A phenylalanine on a loop, just ahead of an exposed β-strand, is the landmark of this site on TsaE, a tRNA threonylcarbamoyladenosine biosynthesis protein from Marinococcus. Beside the strand lies a helical stretch that mixes glutamates with hydrophobic residues. All structures and binding effects described here are computed predictions, not measurements.

The target sequence is: MTEWVIDTSSPGETAAWGELLGRQAETDEKIWLLGSLGAGKTHFAKGFARGLGVTAMVNSPSFTIVKEYEGRLPLFHIDLYRLSEEEAEEIGIEEYFEAGGVSLLEWPIRLEQWPEDRLEVEIQYTGETSRQLTLKAVGERWKEKMKELQNDENARN

The starting design, a 76-residue minibinder, is: RRPRPPVRIYGFLREPPDADGLRDGSWRKFEIDEDGEVTVERETIFAPAGSPEYRAFLRRFRESLREGLREVAAAQ

Predicted starting complex, target first:
Amino acid sequence: MTEWVIDTSSPGETAAWGELLGRQAETDEKIWLLGSLGAGKTHFAKGFARGLGVTAMVNSPSFTIVKEYEGRLPLFHIDLYRLSEEEAEEIGIEEYFEAGGVSLLEWPIRLEQWPEDRLEVEIQYTGETSRQLTLKAVGERWKEKMKELQNDENARN
Amino acid sequence: RRPRPPVRIYGFLREPPDADGLRDGSWRKFEIDEDGEVTVERETIFAPAGSPEYRAFLRRFRESLREGLREVAAAQ
Repeated sequence: MTEWVIDTSSPGETAAWGELLGRQAETDEKIWLLGSLGAGKTHFAKGFARGLGVTAMVNSPSFTIVKEYEGRLPLFHIDLYRLSEEEAEEIGIEEYFEAGGVSLLEWPIRLEQWPEDRLEVEIQYTGETSRQLTLKAVGERWKEKMKELQNDENARN
Repeated sequence: RRPRPPVRIYGFLREPPDADGLRDGSWRKFEIDEDGEVTVERETIFAPAGSPEYRAFLRRFRESLREGLREVAAAQ
């Protein structure tokens, strides 16, 4: 199965799904965050960082493009909102994708080419505090991993 | 006792905001080292978007990212 739809009822629950994925993160995983401004990408990202064991998170200016943190693996938190496609290409964002860490990328539409092995996490409003997360696995590695995550989650129920 | 992990933050913004006739770019690098000491690197240019000077700025920014990646690799 290449797609998993999850409903959340609070920002904390959205962050908890991020945390699950951060605990399971492996070298050179690429996770694309999709959704409108305010949809919950930041809550998901904070959860992800916690799951990866990042303890030194800091607030950053709105012009931030890349934050590098140390957790169980290096975390590259990338936000391309303010860049054009040409600017994103010129600064070489793709060099993070196989640098031995995990890339968590917001506003991936700024990239001309997307990696063939990635997880897409789309976060959509369904209410004031509720969201729908659509997890789409792209590439064989993520398709297998998503099956395992779904099986583990079903076994808990 | 465990040292504080480093944090590196990279970004740039245009300043000042101006609709026509002015284009600029700048970048900031903020590092917080293992001792909690903060280092800030700034470069401000005044060049139209897409100009040779602006593209050279973007290449210098790229080199800053690469330097950070080399430090990540060395720490592993």

The binder's first strand pairs with the target through backbone hydrogen bonds, from binder R8, Y10 and F12 to the target segment between F63 and E68. The binder's helix lays L58, F61, L65 and L69 over target I65, I91, Y96 and F76, while its arginines meet the surrounding glutamates. Each variant is made from the current lead, the best design so far, and compared with it.

The variant I9D, in the binder's first strand, is expected to be a much weaker binder than the starting design. Isoleucine rests against target S60, T64 and K67. Aspartate still touches K67 and forms hydrogen bonds to S60 and T64, but these probably do not repay the cost of stripping water from a charged group and giving up nonpolar packing.

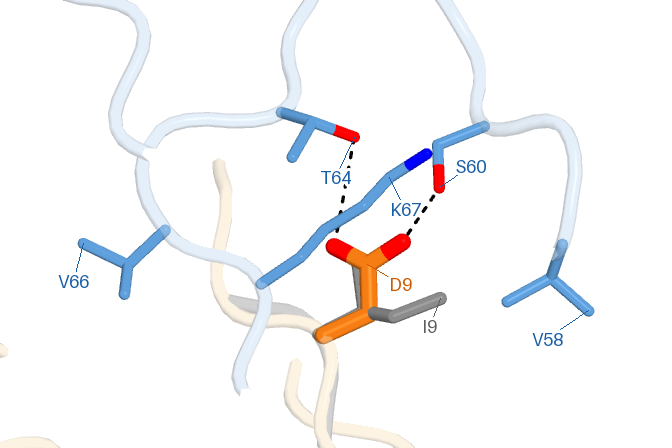
The I9D replacement, with the old side chain in gray, the new one in orange, and target V58, S60, T64, V66 and K67 in blue. Each close-up shows one of several predicted models, with close polar atoms joined by dashes; the text follows the consensus of the predictions, so the two can differ.

Next door, R8L is predicted to be severely damaging. Binder R8 pairs its backbone with target E68, lies along that glutamate and forms a salt bridge to it. With leucine, the binder cannot be placed reliably on the target, so there are no new contacts to read. Loss of the charge pairing is a plausible cause.

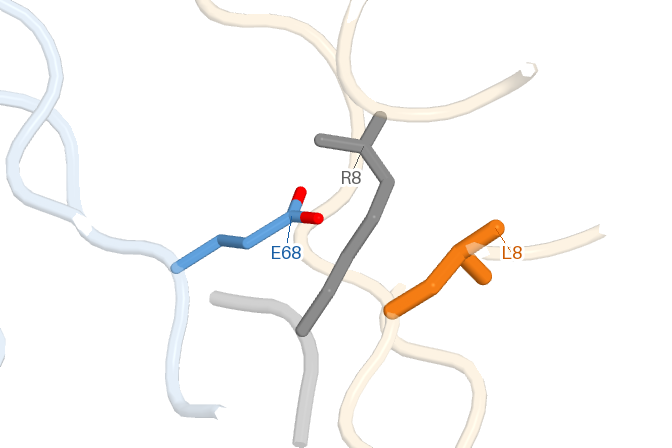
R8L, overlaid on the current lead's pose, beside target E68.

On the binder's helix, L65Q underperforms in silico by a wide margin. Leucine leans on the ring of target Y96, whereas the glutamine variant has no dependable modelled position. A polar amide is presumably a poor match for this hydrophobic patch.

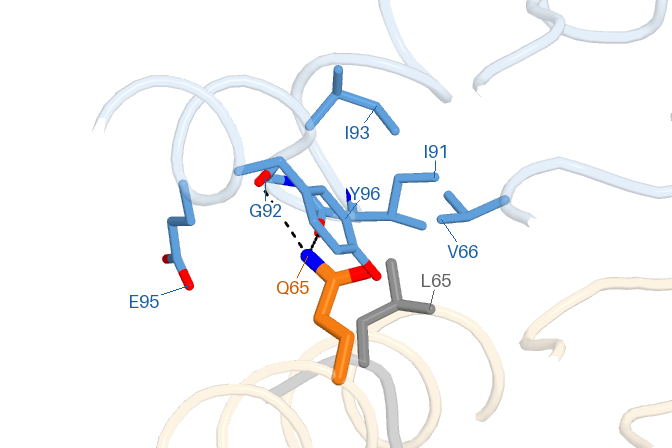
L65Q among target V66, I91, G92, I93, E95 and Y96.

At the same position, L65V is expected to reduce affinity sharply. Valine still reaches target Y96, but contacts shift along the helix: binder R62 loses its hydrogen bond to the target E90 backbone, binder V72 leaves target F76, and binder L69 picks up target A99. Valine is shorter than leucine, β-branched and less comfortable in a helix, so it may alter how the whole helix sits.

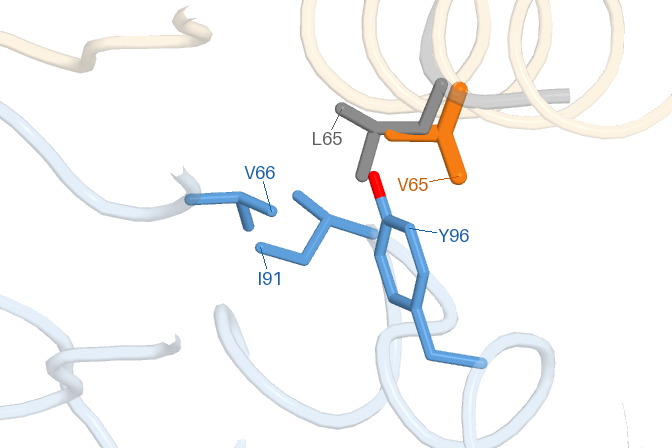
L65V with target V66, I91 and Y96.

Back on the strand, R8W is expected to hurt greatly. Tryptophan keeps the backbone hydrogen bond with target E68 but loses both the side-chain packing and the salt bridge. Taken with R8L, this suggests that strand pairing alone is not enough here, and that the acidic partner favors a long, positive side chain.

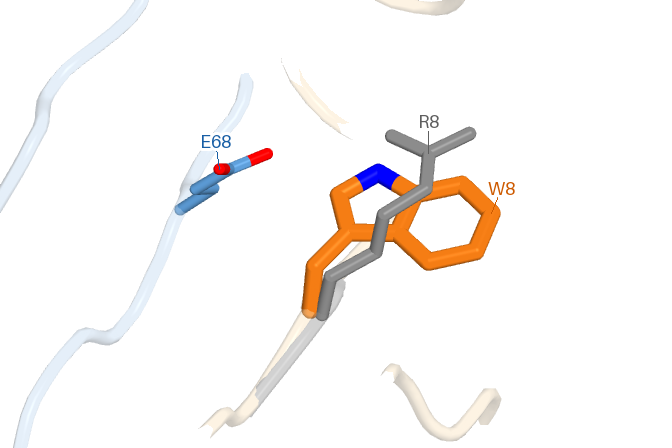
R8W opposite target E68.

The variant L65D is predicted to be highly damaging. It yields no trustworthy model of the complex to set against leucine's contact with target Y96. Aspartate is a poor helix former and would bring a negative charge to a nonpolar patch bordered by glutamates, either of which could account for the result.

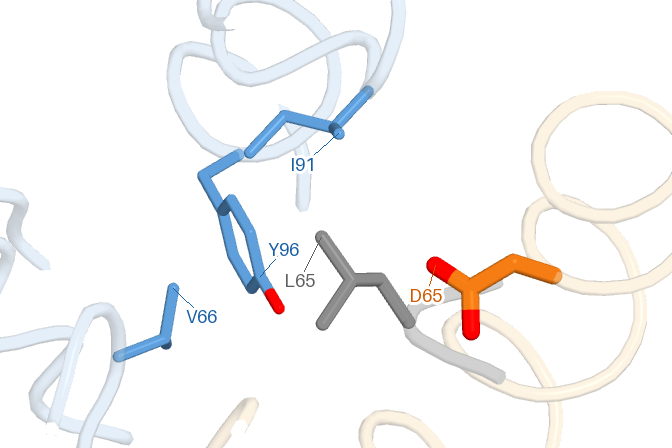
L65D, superimposed on the current lead's pose, with target V66, I91 and Y96.

In the loop before the binder's first strand, P5L outperforms the starting design in silico and becomes the current lead. Proline only rests against target E70, while leucine keeps that contact and adds a hydrogen bond from its backbone. Proline has no amide hydrogen to donate, so the benefit may come from the freed backbone more than from the leucine side chain. Elsewhere, binder R14 gains a hydrogen bond to the target R82 backbone, while binder V7 leaves target A56 and binder R62 loses its bond to the target E90 backbone.

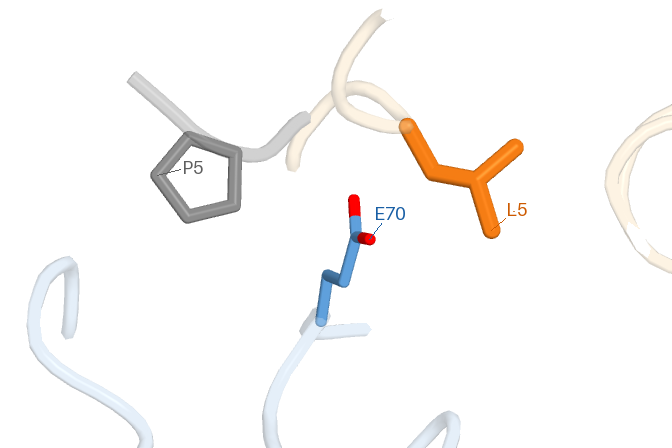
P5L beside target E70, with the earlier binder overlaid on the new pose.

With P5L carried forward, the helix replacement F61Y is expected to give a far weaker binder. Phenylalanine spans target I65 and I91, bridging the strand and the helical stretch. Tyrosine holds only I91, and more distant contacts with target V58, F63 and R82 also drop away. The added hydroxyl probably finds neither room nor a partner between the isoleucines.

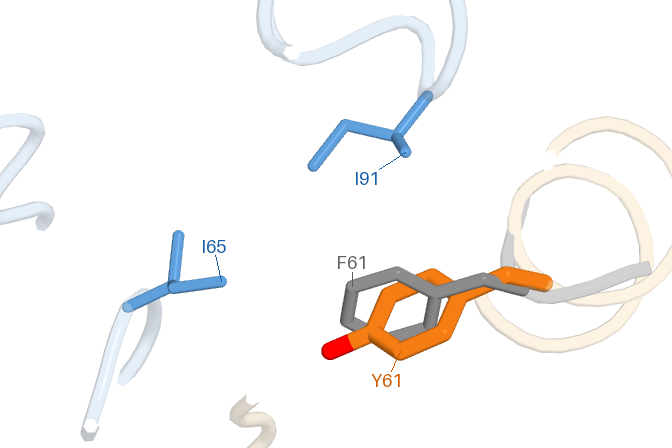
F61Y with target I65 and I91.

A helical turn earlier, L58M underperforms the current lead heavily in silico. Binder L58 nestles against target E87, E90 and I91, a reminder that glutamates offer nonpolar stems as well as charged tips. No reliable arrangement emerges for the methionine variant, so contacts do not explain why so mild a replacement costs so much.

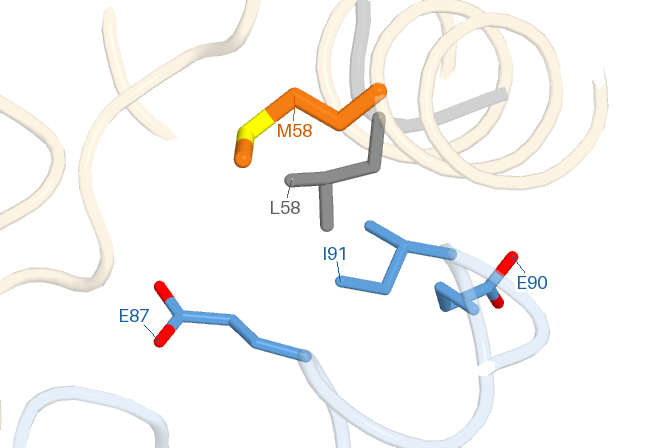
L58M, laid over the current lead's pose, with target E87, E90 and I91.

L58A is expected to reduce affinity substantially. The binder's placement is again uncertain. Alanine suits a helix, but its methyl group is probably too small to fill the space that leucine occupies against target I91 and the neighboring glutamates.

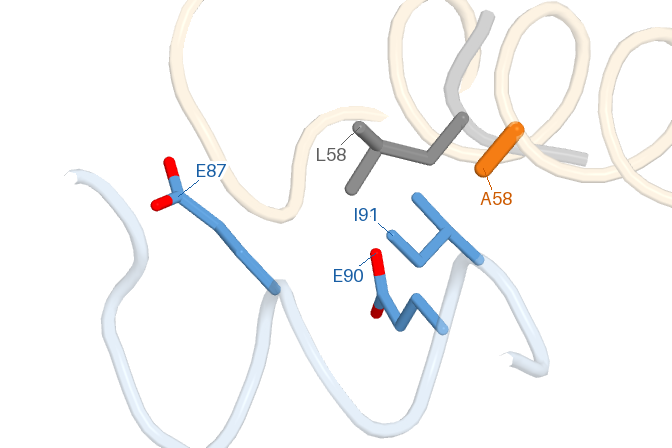
L58A facing target E87, E90 and I91.

The replacement L58K is expected to hurt badly. Although lysine could in principle pair with target E87 or E90, no convincing bound structure results. Since methionine, alanine and lysine all fall short, this spot appears to select for leucine's branched, nonpolar shape above charge complementarity.

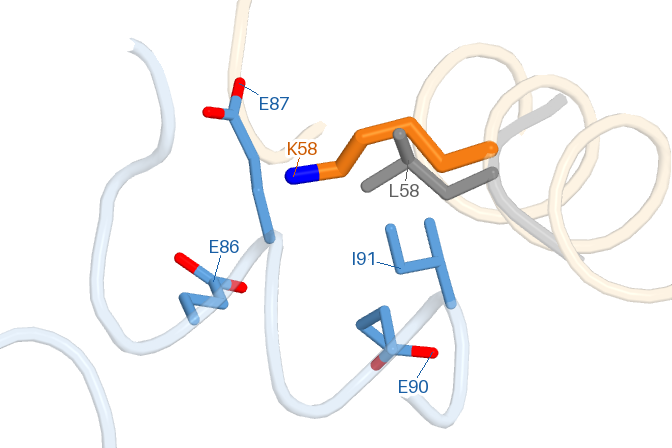
L58K, overlaid on the current lead's pose, with target E86, E87, E90 and I91.

On the binder's first strand, F12V underperforms in silico, plainly but not drastically. In the current lead, the ring touches target I65, L83 and E87. Valine preserves the backbone hydrogen bond with target F63 and the contact with I65, but cannot reach L83 or E87. The surviving contacts may be what limits the loss.

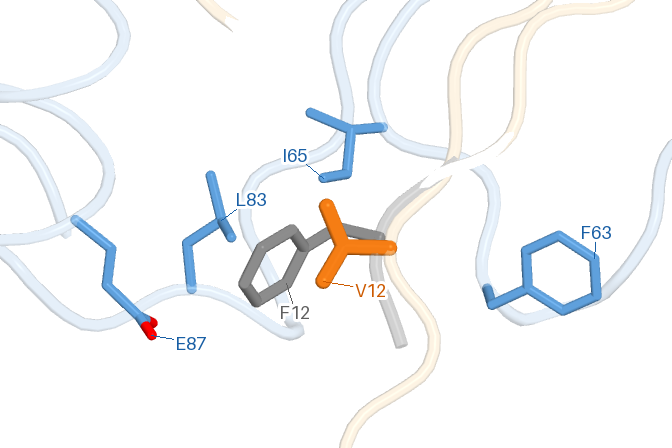
F12V with target F63, I65, L83 and E87.

I9W is expected to be a much weaker binder than the current lead. Isoleucine here contacts target V58, S60, T64 and K67. Tryptophan keeps them all, adds target N59 and P61, and forms a hydrogen bond to target Y69, so the contacts alone do not explain the outcome. The large ring may strain the paired strands, which together with I9D would point to a preference for a compact hydrophobic residue.

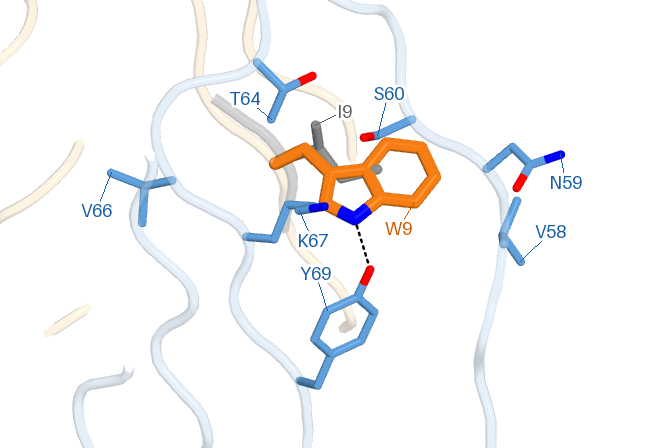
I9W among target V58, N59, S60, T64, V66, K67 and Y69.

In the helix, R62L is predicted to be very damaging. Binder R62 lies across target I91 and G92 and forms salt bridges with target E94 and E95. The leucine variant cannot be positioned with confidence. Leucine might mimic arginine's nonpolar stem, but it lacks the charged tip that likely ties the helix to this acidic surface.

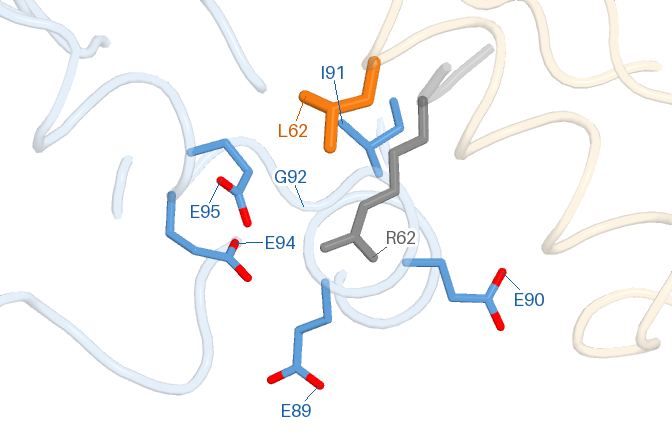
R62L with target E89, E90, I91, G92, E94 and E95.

The replacement L65M is expected to enhance affinity, and this variant becomes the current lead. In the P5L background, binder L65 touches target I91 instead of Y96. Methionine reaches Y96, although binder Y54 and L58 give up their contacts with target E87. Its flexible, sulfur-containing chain plausibly settles well against the aromatic ring, offering more reach than valine without the polarity of glutamine or aspartate. Note that the same exchange is predicted to be damaging at position 58, so what counts as conservative depends on the surroundings.

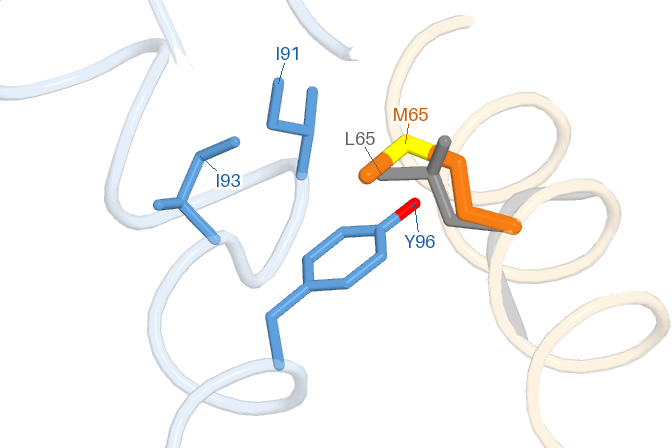
L65M with target I91, I93 and Y96.

At the binder's N-terminus, R1P is predicted to be tolerated, with essentially no change, and the current lead stays as it is. Neither arginine nor proline makes a lasting contact with the target, which probably explains the indifference.

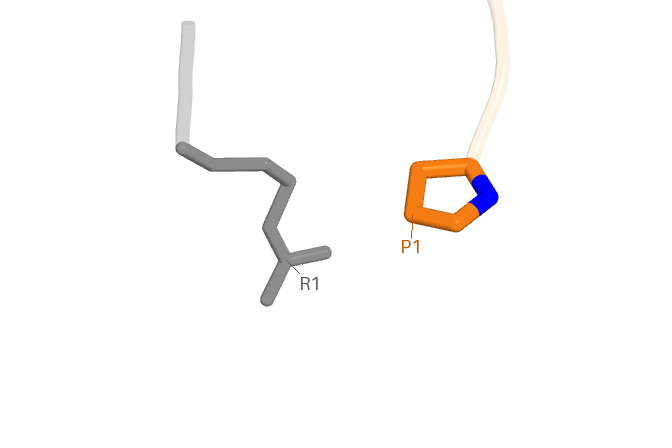
R1P, with the earlier binder overlaid on the new pose and no target residue near enough to draw.

The best design overall carries P5L and L65M. It outperforms the starting design in silico, and its interface is modelled with confidence.

Its sequence is: RRPRLPVRIYGFLREPPDADGLRDGSWRKFEIDEDGEVTVERETIFAPAGSPEYRAFLRRFRESMREGLREVAAAQ

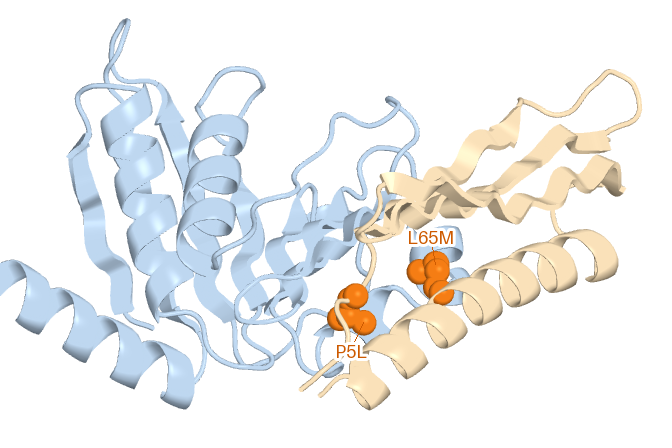
The whole final complex, with the target in pale blue, the binder in pale orange, and the P5L and L65M side chains as orange spheres.

The predictions favor a binder that pairs a strand with target F63 through E68 and covers the adjacent hydrophobic patch with a helix. Along the binder's strand, they favor arginine at 8 for target E68, a compact hydrophobic residue such as isoleucine at 9, and a ring at 12 that reaches target L83. Just before the strand, position 5 does better with leucine, whose backbone can bond to target E70. On the binder's helix, they favor leucine at 58 and phenylalanine at 61 around target I91, arginine at 62 for target E94 and E95, and methionine at 65 against target Y96. Binder Y10, L13, R14, R66, L69 and V72 also line the modelled interface, but no variant tests them. The predictions argue against trading the salt-bridging arginines at 8 and 62 for hydrophobic residues, adding polar or charged groups at 9, 58, 61 or 65, shortening the side chains at 12, 58 or 65, and placing a bulky ring at 9 or even a methionine at 58.